# Editing a minibinder against a Roadblock/LAMTOR2 domain protein

The target is a Roadblock/LAMTOR2 domain-containing protein from Syntrophoarchaeum. The site consists mainly of a helix bearing arginines and hydrophobic side chains, the loop leading into it, and a neighbouring strand.

Target sequence: MDLKEIKNILMDIHESIGEKSLGLAVGTIDGEVVVGTETAGKEFDAEIAVQGFSKALKDGKNIFNELDAGDLMYVMMASSEKIGLVMPVGERYLLGLAARWGLNLRRAMFEMRIAQNHLAEPLYG

The binder has 73 residues, with an aromatic-rich N-terminal loop followed by three helices.

Starting sequence: DNLLFFYFFFDFPDSAFDLNDKDKKEVRKLFKEEEDEIEEVLKKNLDDEERYEKIREIQEKFDKKIQKIFRKR

Here is the predicted structure of the unmutated complex.
Amino acid sequence: MDLKEIKNILMDIHESIGEKSLGLAVGTIDGEVVVGTETAGKEFDAEIAVQGFSKALKDGKNIFNELDAGDLMYVMMASSEKIGLVMPVGERYLLGLAARWGLNLRRAMFEMRIAQNHLAEPLYG
Amino acid sequence: DNLLFFYFFFDFPDSAFDLNDKDKKEVRKLFKEEEDEIEEVLKKNLDDEERYEKIREIQEKFDKKIQKIFRKR
């Protein structure tokens, strides 16, 4: 596992998205943080975010498995002020983004799908 | 509501996973330009229908440009 490469991938996305990104994290599907973006203040807490992202993925996978609907691709969550977007990275990890309203969702999906593909080697290999 | 569902399913050709750094930067630039044009529309005092149509036109324009980069490999 190459934590520095993972961190660089996350920071590149965070900086590319800019002010709408609160932060990104890679975690285990069981809710433990592997790496998170460094952010000032309390707007992004990777430990809290990864715990929530893990639960969302697990429940989403269970729902689609029970419906015989194929494999879960991602979960999007919205509160009154924030957006969360999380997707699996293989079977053991997740990639999550926390963001403000006004996020360009097409850009976010582009960034995260490409990162999902690029994170396999530093995580598994 | 359901009409907006299709904007979350980007058609990513296989080459999108192998974009070189130059093409990745160009796609990022296009997303930034799209965002800037949408911001300019939001600053105008348009009614909801006209604002929606202008934003939709901007998104379609940039999607075509971005898909062209994906298809180039």

All structures and binding effects described here are computed, and none has been measured.

## 1. p.Val27Phe

Val27, in binder helix 2, rests against target Phe110. For this variant, we'd expect weaker binding than the starting design's. No reliable bound arrangement emerges, possibly because a phenyl ring overfills a space sized for valine.

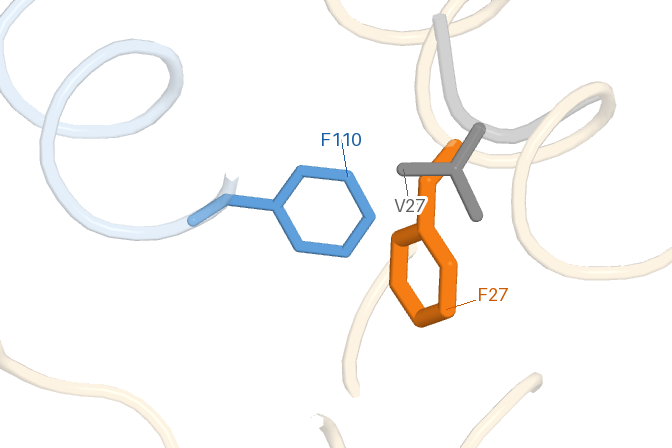
p.Val27Phe beside target Phe110, with the old side chain gray, the new one orange and the target's residues blue. Throughout, dashed lines are the polar contacts of just the one model drawn; the discussion ignores those that don't recur across predictions.

## 2. p.Phe10Gln/p.Arg28Leu/p.Gln59Met

Binder loop residue Phe10 lies against target Arg106, which Gln59 in helix 3 only grazes. Arg28 in helix 2 forms salt bridges with target Asp12 and Glu111 and a hydrogen bond with Ser16. Predicted binding is judged worse than the start's. The binder cannot be placed with confidence. Losing those salt bridges may contribute, but the edits cannot be separated.

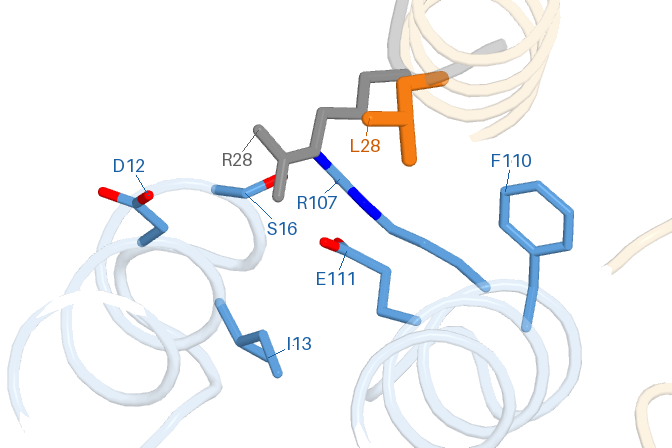
p.Arg28Leu near target Asp12, Ser16 and Glu111.

## 3. p.Arg28Lys

Here binder Arg28, the partner of target Asp12, Ser16 and Glu111, changes alone. With lysine present, the modelled hold loosens sharply, and no dependable pose is found. Positive charge is apparently not enough: arginine's reach and forked hydrogen-bonding group probably matter.

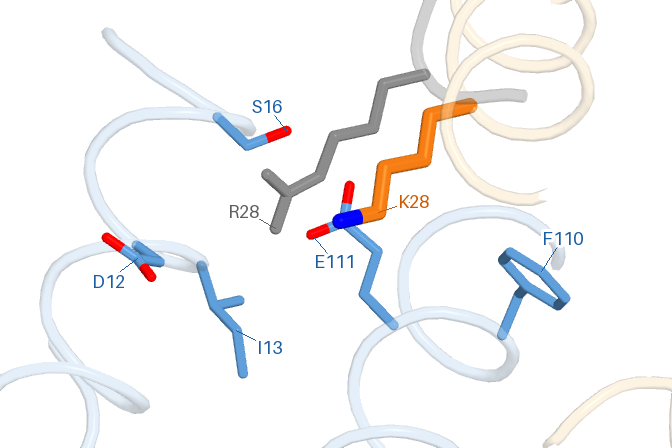
p.Arg28Lys near target Asp12, Ser16 and Glu111.

## 4. p.Lys32Thr

Lys32 in binder helix 2 just brushes target Arg107. The edited binder is predicted to outbind the start and becomes the working design. Thr32 hydrogen-bonds to Arg107, and binder Arg28 gains a backbone hydrogen bond with the same residue. Replacing a like charge with a small polar partner likely suits this arginine.

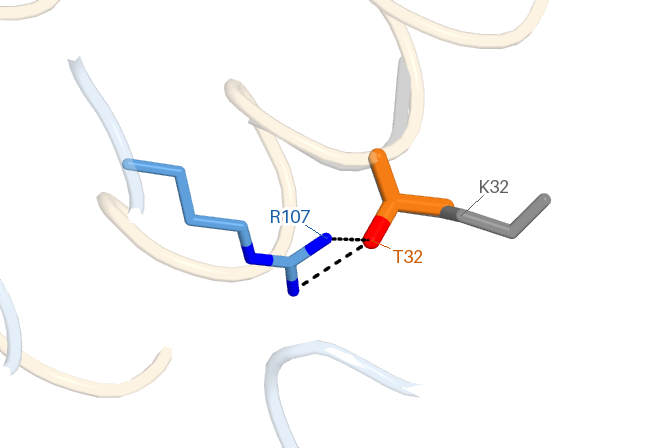
p.Lys32Thr beside target Arg107.

## 5. p.Phe70Trp

Phe70 in binder helix 3 contacts target Phe110. We'd expect this variant to bind more weakly than the working design. Trp70 finds no lasting contact, and binder Arg28 loses its hydrogen bonds to target Ser16 and Arg107, although binder Phe17 now reaches Phe110. The larger ring may disturb the local packing.

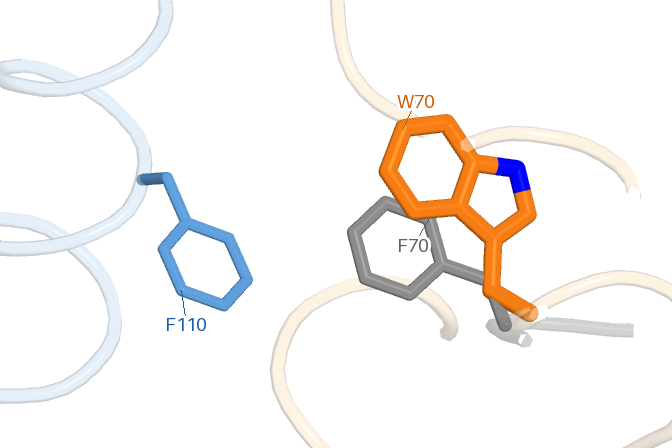
p.Phe70Trp beside target Phe110.

## 6. p.Phe6Val

Phe6, in the binder's N-terminal loop, has no consistent target partner. Computed binding is judged about equivalent, so Phe6 stays. Valine also makes no stable contact, while binder Phe5 picks up target Gly102. Position 6 seems to contribute little.

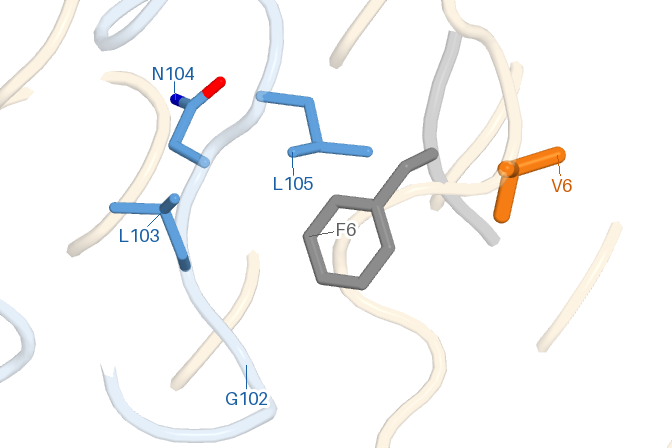
p.Phe6Val near target Gly102, Leu103, Asn104 and Leu105.

## 7. p.Phe31Trp/p.Glu35Ala/p.Asp63Phe

In binder helix 2, Phe31 sits against target Arg106, Arg107 and Phe110, while Glu35 hydrogen-bonds to Asn104 and pairs with Arg107. Asp63 in helix 3 pairs with target Arg106. With these edits, the predicted hold loosens greatly, leaving no trustworthy pose. Both crowding and the removal of acidic partners for the arginines are plausible causes.

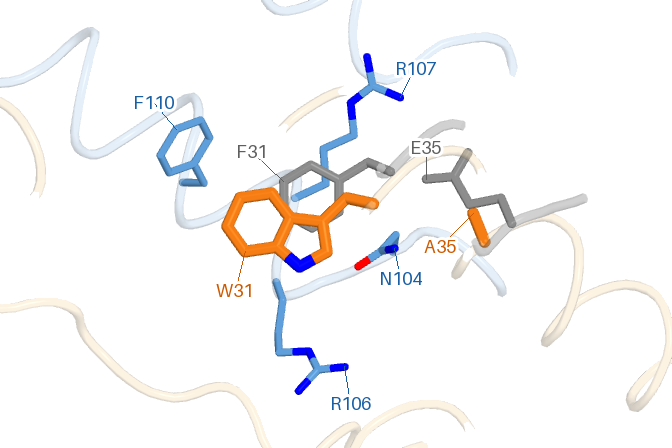
p.Phe31Trp/p.Glu35Ala among target Asn104, Arg106, Arg107 and Phe110.

## 8. p.Phe10Tyr/p.Pro13Gly/p.Asp63Gln

In the working design, Phe10 touches target Leu105, Arg106 and Met109, loop residue Pro13 has no regular partner, and Asp63 forms its salt bridge. The variant is predicted to outbind that design by a wide margin, and all three edits carry forward.

Tyr10 lies against target Arg106, Gln63 hydrogen-bonds to it, and Gly13 skims target Arg113. Binder Phe9 gains target Tyr74 and Leu105, and binder Asp11 also meets Tyr74, though binder Phe17 and Arg28 give up some contacts. Glycine may let the loop settle differently, but no single edit can take the credit.

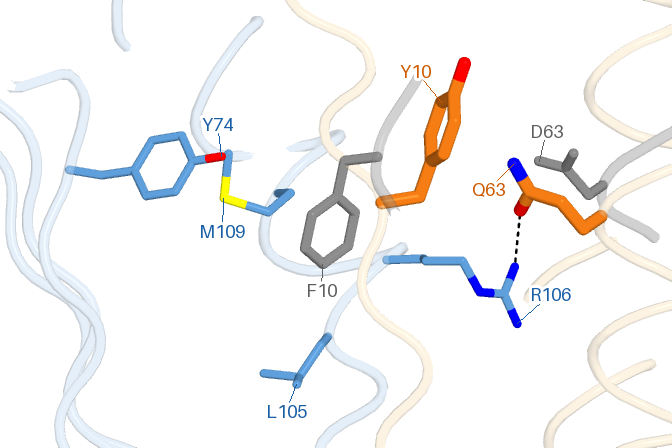
p.Phe10Tyr/p.Asp63Gln with target Tyr74, Leu105, Arg106 and Met109.

## 9. p.Phe8Tyr/p.Phe12Tyr/p.Asn20Thr

Among these binder loop residues, Phe8 touches target Arg106, Phe12 touches Arg106 and Phe110, and Asn20 has no persistent contact. Predicted binding is judged better, making this the working design.

Both tyrosines preserve the packing, and Tyr12 adds a hydrogen bond to Arg106, while Thr20 stays uninvolved. Binder Phe17 also gains packing with target Ile114, and Gln63 with Arg106. The new hydrogen bond is an attractive explanation, though it is not tested alone.

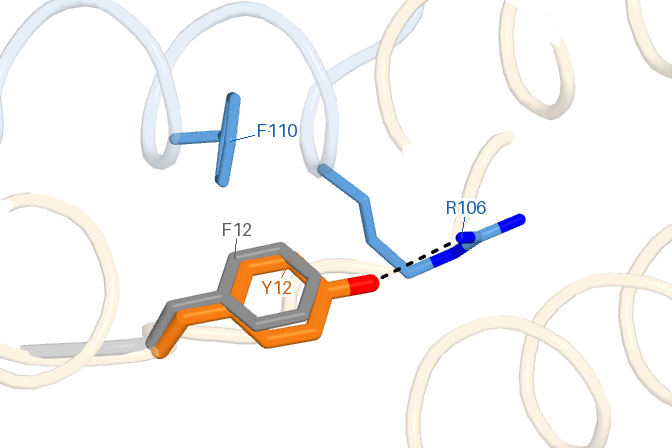
p.Phe12Tyr beside target Arg106 and Phe110.

## 10. p.Leu3Glu

Leu3, near the binder's N-terminus, leans on target Trp101. We'd expect binding on par with the working design's, so Leu3 is retained. Glu3 hardly reaches Trp101, suggesting that this hydrophobic contact is dispensable.

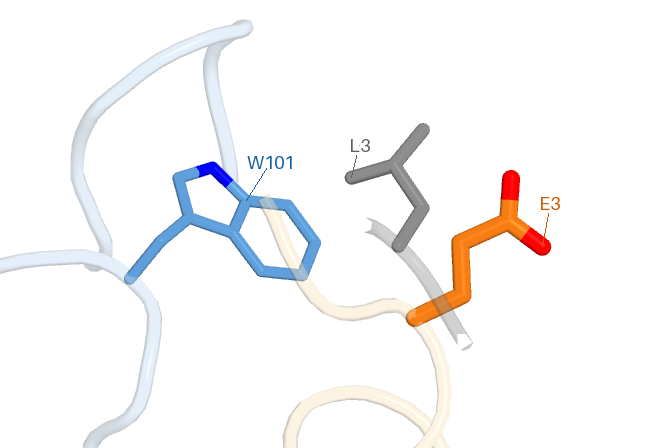
p.Leu3Glu near target Trp101, with the old binder laid onto the new pose.

## 11. p.Tyr10Ser/p.Tyr12Phe/p.Gln59Lys

All three binder residues meet target Arg106: Tyr10 by packing, Tyr12 by packing and a hydrogen bond, and Gln59 only faintly. With these edits, the modelled grip becomes much looser.

The binder shifts, and its Tyr7 leaves target Gly102 through Asn104. Ser10 disengages, Phe12 packs without the hydrogen bond, and Lys59 makes a backbone hydrogen bond with Arg106. Dismantling the tyrosine contacts around that arginine may outweigh this gain.

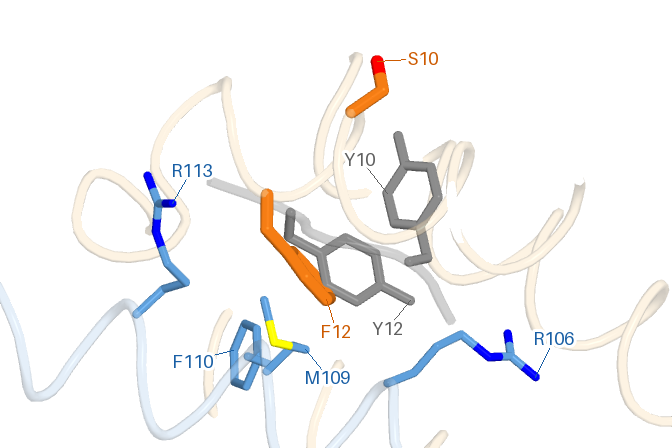
p.Tyr10Ser/p.Tyr12Phe near target Arg106, Met109, Phe110 and Arg113.

## 12. p.Lys24Leu

Lys24 in binder helix 2 stretches across target Phe110 and Ile114. The edited binder is predicted to underperform the working design. Leu24 keeps only Phe110, and binder Asp11 loses target Tyr74, although binder Phe17 and Arg28 gain contacts. Lysine's long hydrocarbon stem probably spans this patch better than a shorter, branched chain.

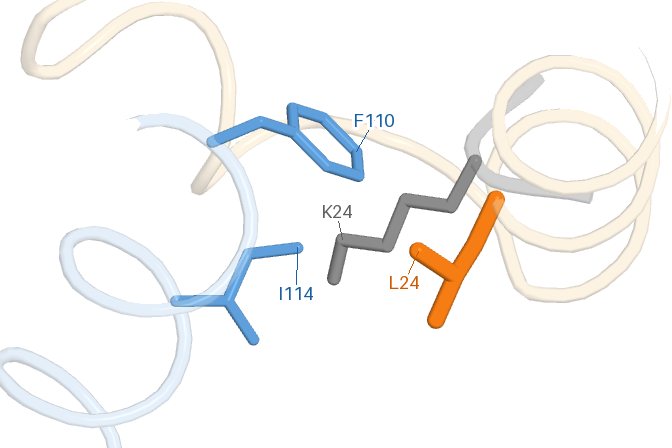
p.Lys24Leu beside target Phe110 and Ile114.

## 13. p.Phe31Trp

Binder Phe31, nestled among target Arg106, Arg107 and Phe110, now changes alone. We'd expect far weaker binding. Trp31 keeps the arginines but loses Phe110, while Arg106 loses its hydrogen bond with binder Tyr12 and its packing with Gln63. The indole seems too bulky for this junction.

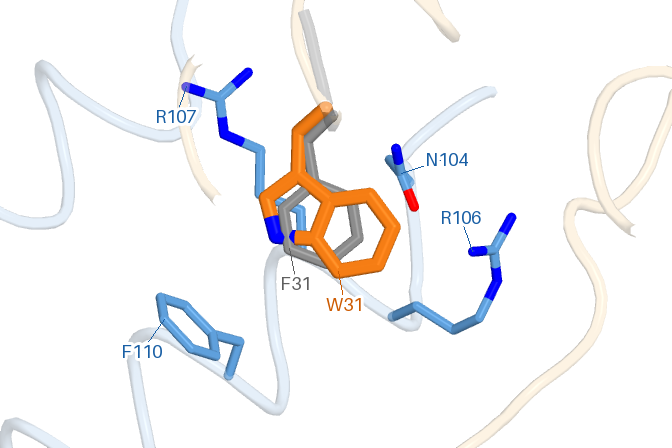
p.Phe31Trp among target Asn104, Arg106, Arg107 and Phe110.

## 14. p.Leu3Glu/p.Tyr7Ala/p.Lys64Ala

In the binder's loop, Leu3 touches target Trp101 and Tyr7 covers Gly102 through Asn104. Lys64 in helix 3 has no regular target partner. Computed binding is judged roughly equivalent, and the working design stands. Ala7 only grazes target Leu105, and the other new residues make no lasting contact, so Tyr7's packing also looks dispensable.

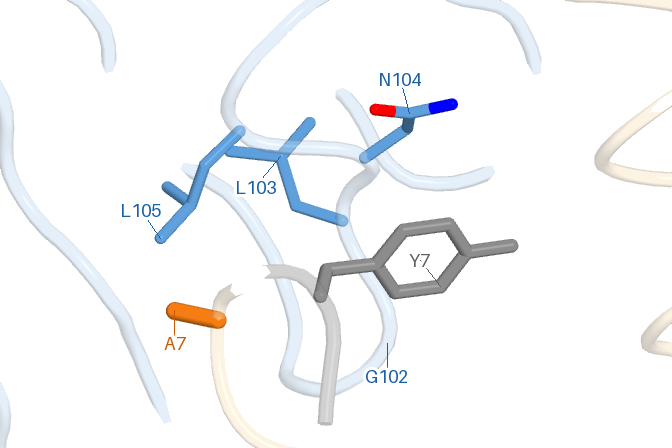
p.Tyr7Ala near target Gly102, Leu103, Asn104 and Leu105.

## 15. p.Asp11Ile/p.Lys24Ile/p.Glu35Asp

Binder loop residue Asp11 hydrogen-bonds to target Tyr74, touches Met109 and pairs with Arg113. Binder Lys24 spans target Phe110 and Ile114, and Glu35 engages target Asn104 and Arg107. With these edits, the predicted hold slackens markedly.

The pose moves and Ile11 disengages, whereas Ile24 keeps its partners and Asp35 keeps the polar bonds without the packing. Losing Asp11 is a likely culprit, although the shorter acid at position 35 could also matter.

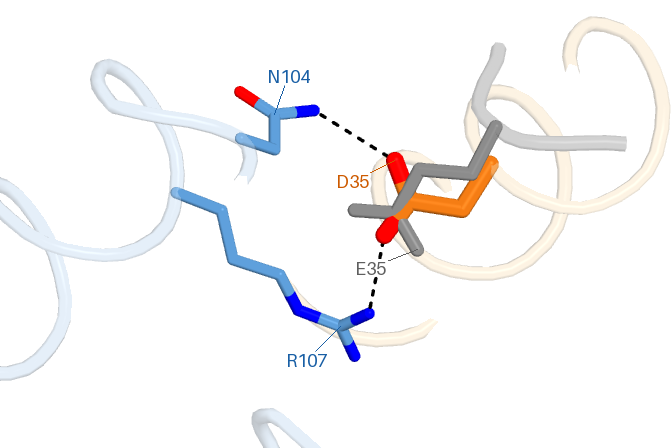
p.Glu35Asp beside target Asn104 and Arg107.

## 16. p.Phe31Tyr

This edit adds a hydroxyl to the binder ring that contacts target Arg106, Arg107 and Phe110. The variant is predicted to fall far short of the working design. Tyr31 keeps those neighbours, but binder Tyr12 loses Arg106 and binder Asp11 loses its hydrogen bond to target Tyr74. Accommodating the hydroxyl may displace the binder's loop.

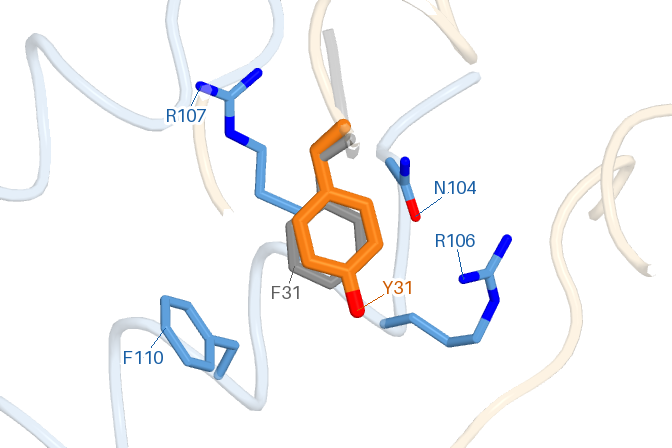
p.Phe31Tyr among target Asn104, Arg106, Arg107 and Phe110.

## 17. p.Phe5Leu/p.Asp11Tyr/p.Gln59Arg

Binder Phe5 rests on target Trp101, Asp11 engages target Tyr74, Met109 and Arg113, and Gln59 brushes target Arg106. We'd expect much weaker binding from this variant.

The binder repositions, with Leu5 now against Arg106, Tyr11 lacking a stable partner, and Arg59 close to Arg106's positive charge. Repulsion and the lost Asp11 interactions could both be responsible.

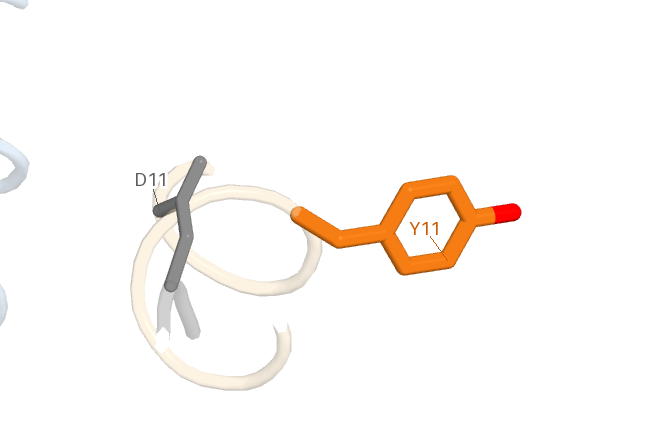
p.Asp11Tyr with the old binder laid onto the new pose and no target residue close enough to draw.

## 18. p.Ala16Val/p.Val27Thr/p.Phe31Asn

Binder Ala16, in helix 1, touches target Phe110 and Ile114. Val27 and Phe31 also meet Phe110, with Phe31 reaching target Arg106 and Arg107. The edited binder is predicted to underperform badly.

Val16 adds target Arg113 and Thr27 keeps Phe110, but Asn31 retains only Arg107. Binder Tyr10 loses its packing with Arg106, and Tyr12 its hydrogen bond. Removing the ring at position 31 plausibly undermines this cluster, though the other edits may contribute.

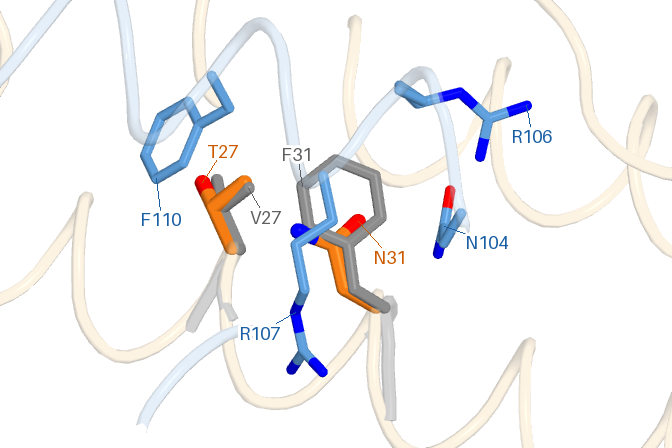
p.Val27Thr/p.Phe31Asn near target Asn104, Arg106, Arg107 and Phe110.

## The final design and what the target wants

The best design comes from trial 9 and is predicted to bind far better than the start, with a confidently modelled interface. It carries p.Phe8Tyr/p.Phe10Tyr/p.Phe12Tyr/p.Pro13Gly/p.Asn20Thr/p.Lys32Thr/p.Asp63Gln.

Final sequence: DNLLFFYYFYDYGDSAFDLTDKDKKEVRKLFTEEEDEIEEVLKKNLDDEERYEKIREIQEKFQKKIQKIFRKR

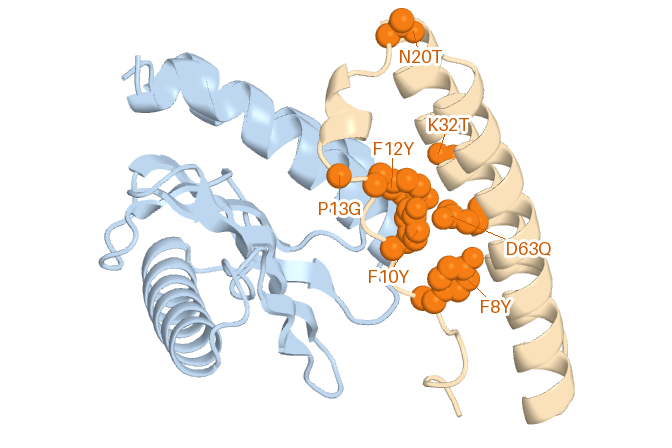
The final complex, with the target pale blue, the binder pale orange and side chains that differ from the start as orange spheres.

The predictions favor a close fit around target Arg106, Arg107 and Phe110. Single edits give the clearest guidance for the binder: phenylalanine at 31, arginine at 28 facing target Glu111, small polar threonine at 32, and Lys24, Val27 and Phe70 around target Phe110.

Combined edits also support, less directly, binder Tyr10, Tyr12 and Gln63 around target Arg106, a flexible Gly13, and acids at 11 and 35 facing target Arg113 and Arg107. Binder positions 3, 6, 7 and 64 appear tolerant.

The predictions argue against extra bulk at binder positions 27, 31 and 70, leucine at 24 and lysine at 28. More tentatively, they disfavor hydrophobic replacements for binder Asp11 and a positive charge at position 59, beside target Arg106.